# Editing a helical minibinder against a Bacteroidota DNA-binding protein

We start with a 71-residue minibinder that laid its first and third helices against a mostly helical face of its target, a DNA-binding protein from Bacteroidota. Every structure and binding outcome here was computed, and nothing was measured.

The target, possibly one domain of the full protein: MKQMKDKFFPDSNILLYLIREFQDKKEIAITLLEKSPVISIQVINENINVCHKKFKLPDDTMKTHIEVLFERCHVSQIHKETIEDAISVMVKYKFSYYDSLIIASALETKCKVLYSEDMQHKQNIEIAGKNGIRKLTFINPFL

The starting binder: MRFRRLRRLLLRFFYSLMSRFIGDPERLRRRARELERKFERVARRPGATESTVFRTMMREMDRILREERRR

Structure prediction before any mutation:
């Protein structure tokens, strides 16, 4: 079987480089978004929160950024099972709950890679799922 | 026109990002027309897809932003 559907999940901060002014890391974010990554509603929530509270962007800029994310990404929902998986990740690996929620979404959507600047580059994680062991590798795309 | 939904989104994105740097409405409109002309050329290319058009146009927006930064 050829590699045909290797899915990947960019962390919230990578997507924010699309709207940050004068950022050299924007090229990587564009390249990742071109490939129609998987993200979750939690990533959308975090992008909204950062745009609003930290960057203090005008409403239209924030809304348009979110529209780009919905247009270019496969946005997964968060279900009871996602929360249960997040708790399992948090307990096993000692990540924060919200990082664990993103990791759980990446695992549930069968992503092979989570792109993150802040997580440990090349760390491998696993959890038991209904259909066997699910694996995920963290990659820092800027290294 | 191919990729009409993408075109509308990218133009809205352009205006929302660039209005903060290009205070002159005439210059902003000129840059928007440049972007539109590029979109039309890119969208007509054989083999163009939404993904390749998205990538190319986002790079063009970044190029315009960097040019405006140097002014």
């Amino acid at each position: 079987m050829k590699q045909m559907k290797d899915k990947f999940f960019p962390d919230s901060n990578i997507l924010l480089y699309l709207i940050r002014e004068f950022q050299d890391k924007k090229e990587i974010a564009i390249t990742l978004l071109e490939k129609s990554p998987v993200i979750s509603i939690q990533v959308i929530n975090e992008n909204i929160n950062v745009c609003h509270k930290k960057f203090k962007l005008p409403d239209d800029t924030m809304k348009t950024h979110i529209e780009v994310l919905f247009e270019r990404c496969h946005v997964s929902q968060i279900h009871k099972e996602t929360i249960e998986d997040a708790i399992s990740v948090m307990v096993k690996y000692k990540f924060s709950y919200y990082d664990s929620l993103i990791i759980a979404s990446a695992l549930e959507t069968k992503c092979k890679v989570l792109y993150s600047e802040d997580m440990q580059h090349k760390q491998n994680i696993e959890i038991a799922g209904k259909n066997g062991i699910r694996k995920l590798t963290f990659i820092n795309p800027f290294l | 026109m191919r990729f009409r939904r993408l075109r509308r989104l990218l133009l809205r994105f352009f205006y929302s990002l660039m209005s903060r740097f290009i205070g002159d409405p005439e210059r902003l409109r000129r840059r928007a027309r440049e972007l539109e002309r590029k979109f039309e050329r890119v969208a007509r290319r054989p083999g163009a897809t939404e993904s390749t058009v998205f990538r190319t146009m986002m790079r063009e927006m970044d190029r315009i932003l960097r040019e405006e930064r140097r002014r």

In the middle of the interface, the binder's Leu9, Phe13, Leu17, Phe54 and Met58 covered a hydrophobic patch that included the target's Ile19, Ile30, Leu33 and Val68. Around them, binder arginines paired with target glutamates. Each design was made from, and compared with, the best one so far, which we will call the parent.

1. Asp62→Ser changed a residue on the binder's third helix that formed a salt bridge with the target's Lys26. The design was predicted to bind worse, and the parent stayed. No reliable pose emerged, but losing the charge pair is a plausible cause.

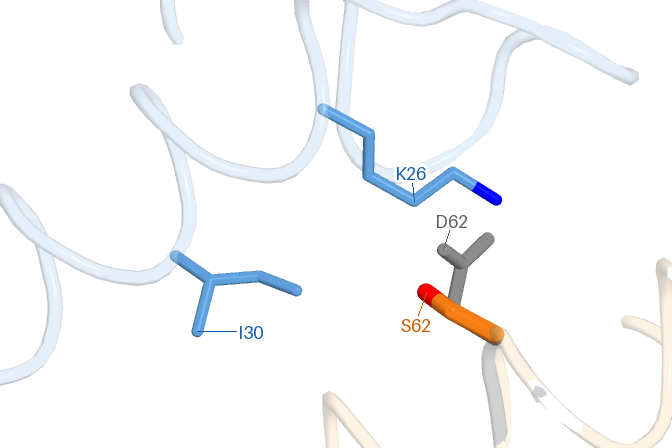
Asp62→Ser, laid onto the parent's pose near target Lys26 and Ile30, with the old side chain gray, the new one orange and target residues blue. Here and below, any dashes link polar atoms that lie close in one sampled model; some don't hold up in repeat predictions, and the text doesn't count them.

2. Leu17→Trp and Phe54→Trp came together. The leucine had rested on the target's Ile19, and the phenylalanine on its Leu33, Val68 and Arg72. This design came out far behind in the prediction and could not be placed with confidence. Tryptophan may have been too bulky at either site, or at both.

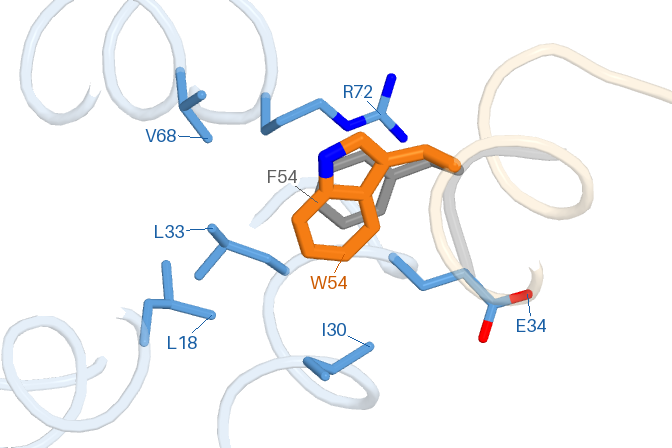
Phe54→Trp among target residues including Leu33, Val68 and Arg72.

3. Ser51→Phe replaced a third-helix serine that hydrogen-bonded to the target's Arg72 and to the backbone of its Glu34. Predicted binding was much weaker. The pose was uncertain, though a position so near the target's backbone probably had no room for a ring.

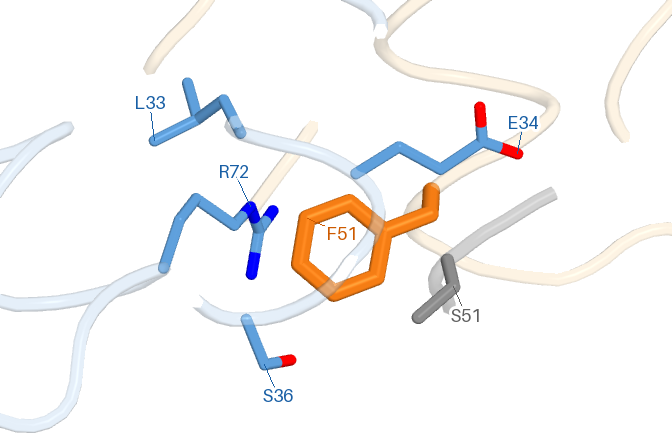
Ser51→Phe beside target Leu33, Glu34, Ser36 and Arg72.

4. Arg20→Gln, on the first helix, removed the partner of the target's loop residue Glu21. Predicted binding was about unchanged, and the edit was not kept. The glutamine lay against the target's Pro58, while binder Glu50 gained a salt bridge to target Arg72. These contacts may have offset the loss.

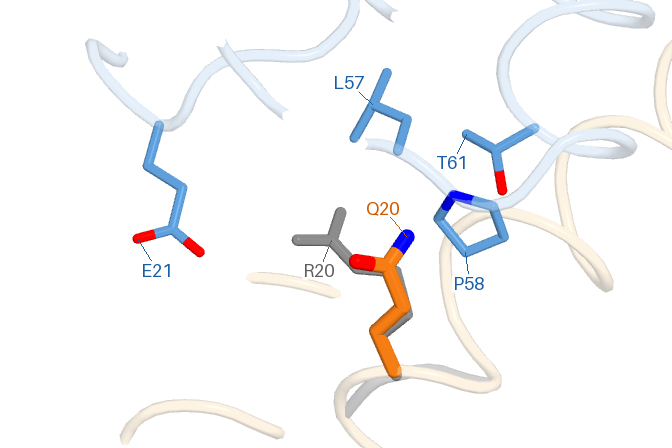
Arg20→Gln with target Glu21, Leu57, Pro58 and Thr61.

5. Arg5→Lys altered a salt-bridge partner of the target's Glu71, and Leu65→Lys replaced a third-helix side chain lying on the target's Phe22. The modelled interface deteriorated sharply, leaving no dependable pose. A shorter reach at position 5 or a new charge at position 65 could have been responsible, but the two were not tested apart.

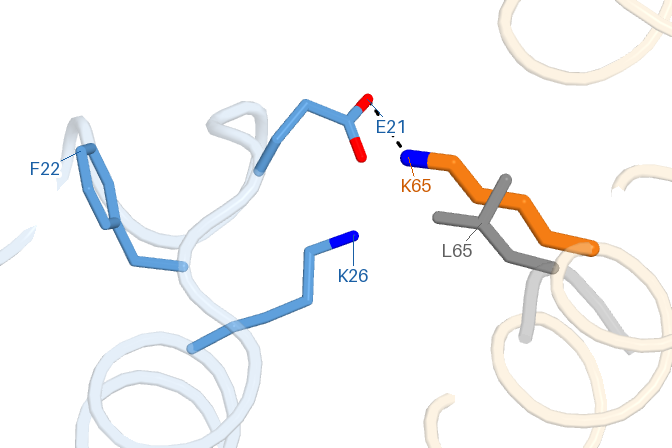
Leu65→Lys near target Glu21, Phe22 and Lys26.

6. Arg55→Met replaced a third-helix arginine that lay against the target's Glu34 and paired with its charge. The design came out level in the prediction, so the parent stayed. The binder shifted, bringing the methionine onto the target's Leu33, Val68 and Arg72, while binder Arg5 lost its salt bridge and Leu9 moved from target Glu67 and Val68 to Asp60. One set of contacts seems to have been traded for another.

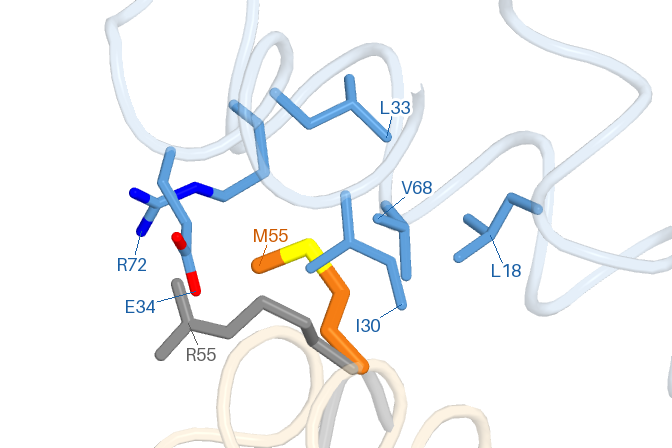
Arg55→Met, with the parent laid onto the new pose, near target Leu33, Glu34, Val68 and Arg72.

7. Ser16→Met changed a first-helix residue that sat against the target's Thr61 and made a backbone hydrogen bond with it. The edit was predicted to impair binding severely. Without a trustworthy pose, we can only infer that the helices passed too close here for a long side chain.

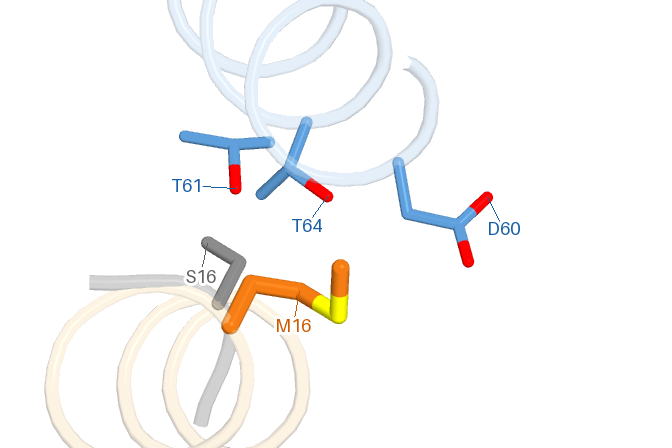
Ser16→Met opposite target Asp60, Thr61 and Thr64.

8. Arg55→Gln and Arg69→Glu replaced third-helix arginines that touched the target's Glu34 and Phe22, respectively. The design was predicted to bind more weakly, and its placement was unclear. Together the edits lowered the binder's charge by three units, which may have reduced its attraction to this glutamate-rich face.

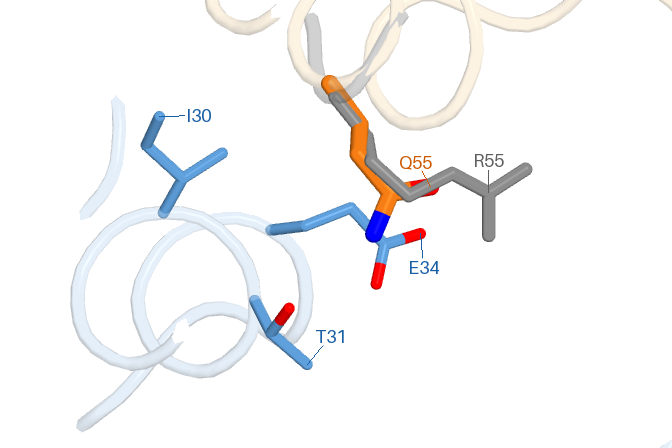
Arg55→Gln with target Ile30, Thr31 and Glu34.

9. Phe54→Tyr added a hydroxyl to the ring seated on the target's Leu33, Val68 and Arg72. The design was predicted to bind far worse. No convincing pose was found, but a snug, largely nonpolar site would offer a hydroxyl little space and a poor substitute for water.

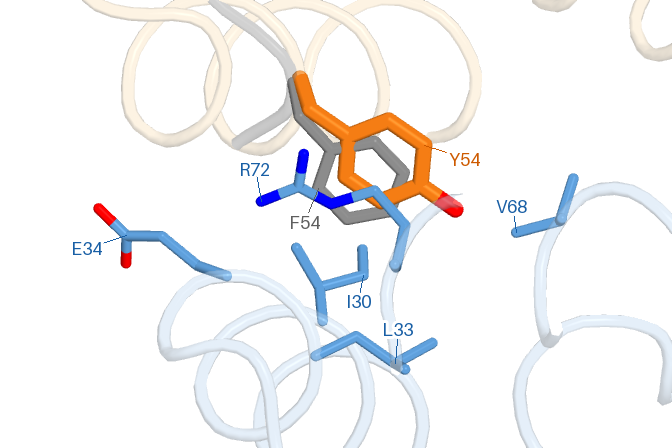
Phe54→Tyr, laid onto the parent's pose near target Leu33, Val68 and Arg72.

10. Arg12→Gln neutralized the first-helix residue that formed a salt bridge with the target's Glu67. This design came out behind in the prediction. The glutamine only grazed the target's Thr64 and Glu67, suggesting that the position needed arginine's charge and reach.

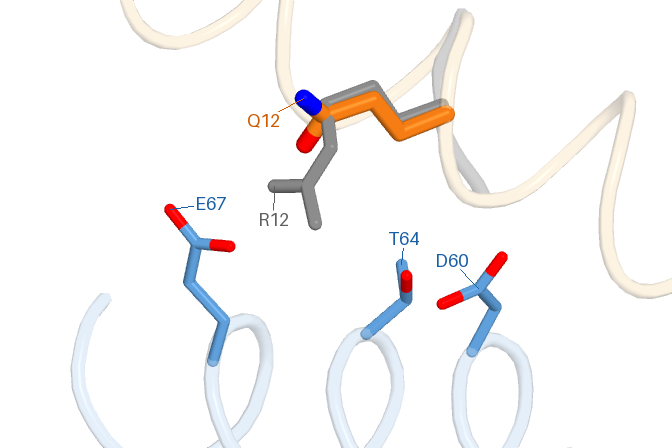
Arg12→Gln facing target Asp60, Thr64 and Glu67.

11. Arg12→Phe and Arg69→Phe put rings in place of the arginines that met the target's Glu67 and Phe22. The modelled interface deteriorated greatly, with no settled pose. Phenylalanine cannot pair with a glutamate's charge, which probably contributed, although the effect of the edit at position 69 is unknown.

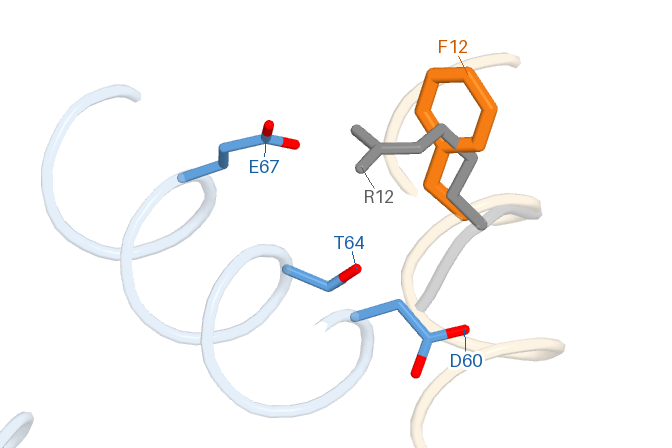
Arg12→Phe facing target Asp60, Thr64 and Glu67.

12. Arg12→Asp reversed the charge that had paired with the target's Glu67. It was predicted to impair binding. The binder's position was uncertain, but an aspartate would likely be repelled by the target's Glu67 and nearby Asp60.

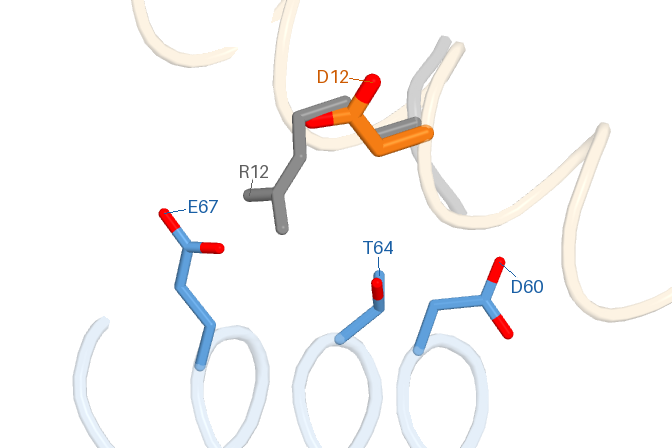
Arg12→Asp facing target Asp60, Thr64 and Glu67.

13. Arg12→Trp exchanged the same partner of target Glu67 for a large aromatic side chain. The design fell far behind in the prediction and gave no reliable pose. Since it fared worse than glutamine or aspartate, bulk probably added to the cost of the lost salt bridge.

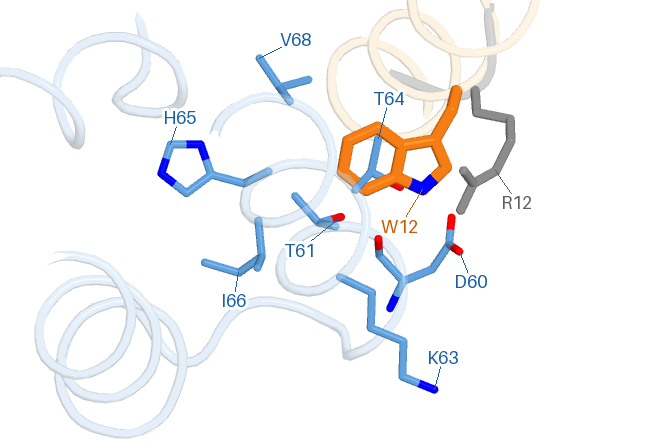
Arg12→Trp, laid onto the parent's pose near target Asp60, Thr61, Thr64 and His65.

14. Glu50→Arg reversed a charge on the third helix of the parent, which was still the starting design. The glutamate had sat close to the target's Glu71. This design was predicted to bind much more tightly and became the parent. Arg50 formed a salt bridge with Glu71, which binder Arg5 gave up. Binder Leu6 also met Glu71, and Phe13 and Met58 reached the target's Leu18. Turning a repulsion into an attraction likely explains the gain.

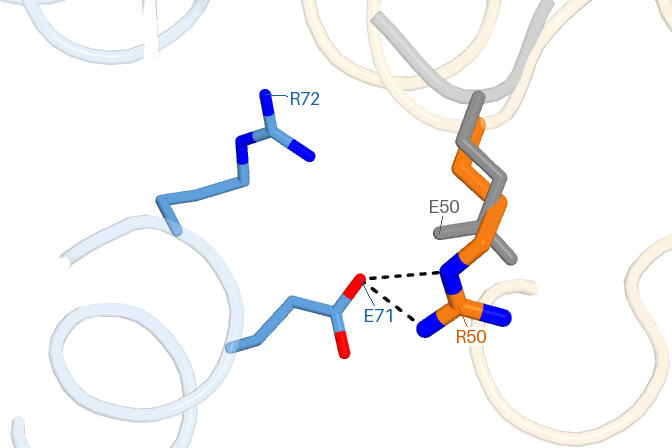
Glu50→Arg beside target Glu71 and Arg72.

15. Phe13→Tyr and Leu65→Gly came together. The first-helix phenylalanine had nestled among the target's Leu18, Ile19, Thr64, His65 and Val68, while the leucine by now only brushed its Lys26. The modelled interface improved, and both edits were carried forward. Tyr13 stayed against Thr64, His65 and Val68 and hydrogen-bonded to His65, whereas binder Gly65 made no lasting contact. Among other shifts, binder Arg12 gained a hydrogen bond to target Thr64, and Arg69 a salt bridge to target Glu21. A hydroxyl with a partner is a plausible source of the gain, but neither edit was tested alone.

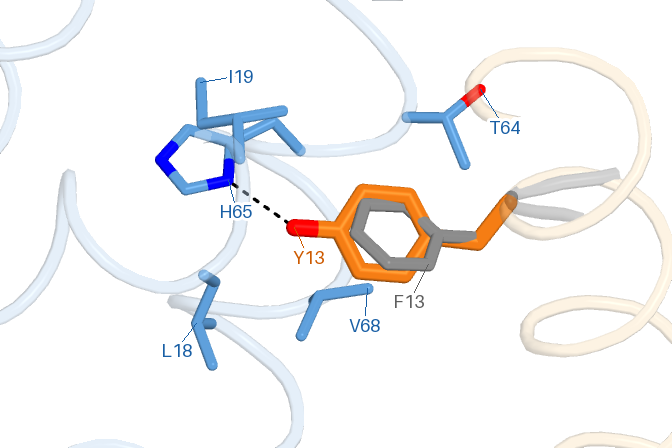
Phe13→Tyr among target Leu18, Ile19, Thr64, His65 and Val68.

16. Phe54→Glu put an acid in place of the ring that still lay on the target's Leu33, Val68 and Arg72. The design was predicted to bind far more weakly, and the edit was dropped. Its pose was unresolved, but any attraction to Arg72 presumably could not repay the lost packing and the burial of a charge.

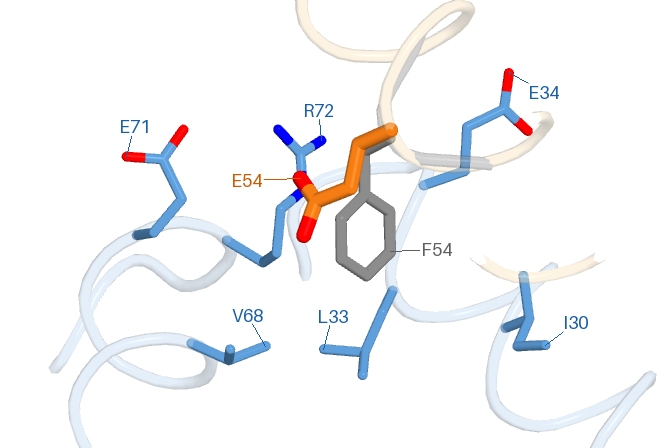
Phe54→Glu, laid onto the parent's pose near target Leu33, Val68, Glu71 and Arg72.

17. Ser51→Gly removed the side chain that touched the target's Glu34 and hydrogen-bonded to that residue's backbone and to target Arg72. The design came out ahead in the prediction, and the edit was kept. Glycine made only glancing contact with those two residues, and some packing was lost elsewhere, so the contacts do not explain the gain. Taken with the phenylalanine result, it suggests that small size mattered more here than hydrogen bonds.

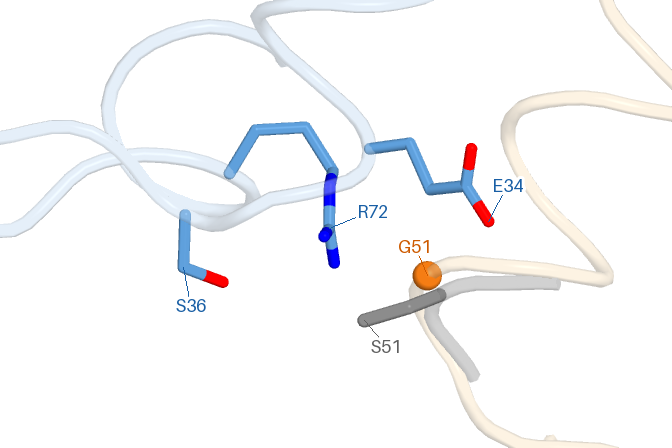
Ser51→Gly beside target Glu34, Ser36 and Arg72.

Design 17 was the best overall, carrying Phe13→Tyr, Glu50→Arg, Ser51→Gly and Leu65→Gly. It was predicted to bind far better than the starting design, and its interface was modelled with confidence.

Its sequence: MRFRRLRRLLLRYFYSLMSRFIGDPERLRRRARELERKFERVARRPGATRGTVFRTMMREMDRIGREERRR

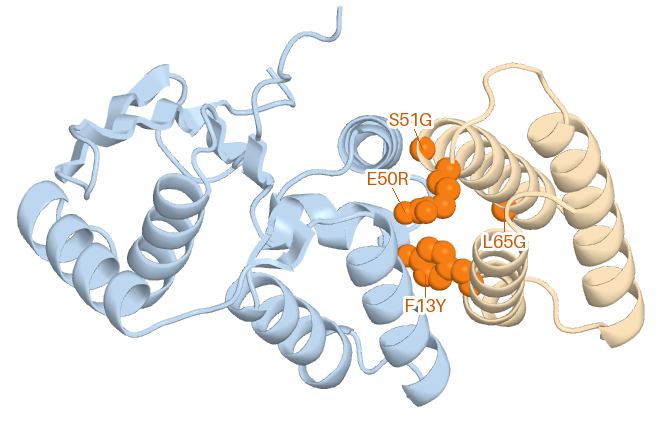
The whole final complex, with the target pale blue, the binder pale orange and the side chains that differ from the start as orange spheres.

So what does this target want from a binder? The predictions favored a closely fitted hydrophobic center. Binder Phe54 lay on the target's Leu33, Val68 and Arg72, and every design that replaced it fell far behind. Position 13 accepted a tyrosine, which found a hydrogen-bond partner in the target's His65. The binder's Leu9, Leu17 and Met58 filled out this center, though none was tested alone.

Around it, the predictions favored long, positive side chains opposite the target's glutamates, above all Arg12 facing Glu67 and Arg50 facing Glu71, along with an acid at position 62 facing the target's Lys26. The salt bridges from binder positions 20 and 55 could each be traded for other contacts, and position 65 needed no side chain in the best design.

Where the chains came close, the predictions favored small residues, with glycine at binder position 51 and serine at 16. They argued against bulk at those two sites, a larger or more polar residue at 54, an uncharged or acidic one at 12, and an acid beside the target's Glu71.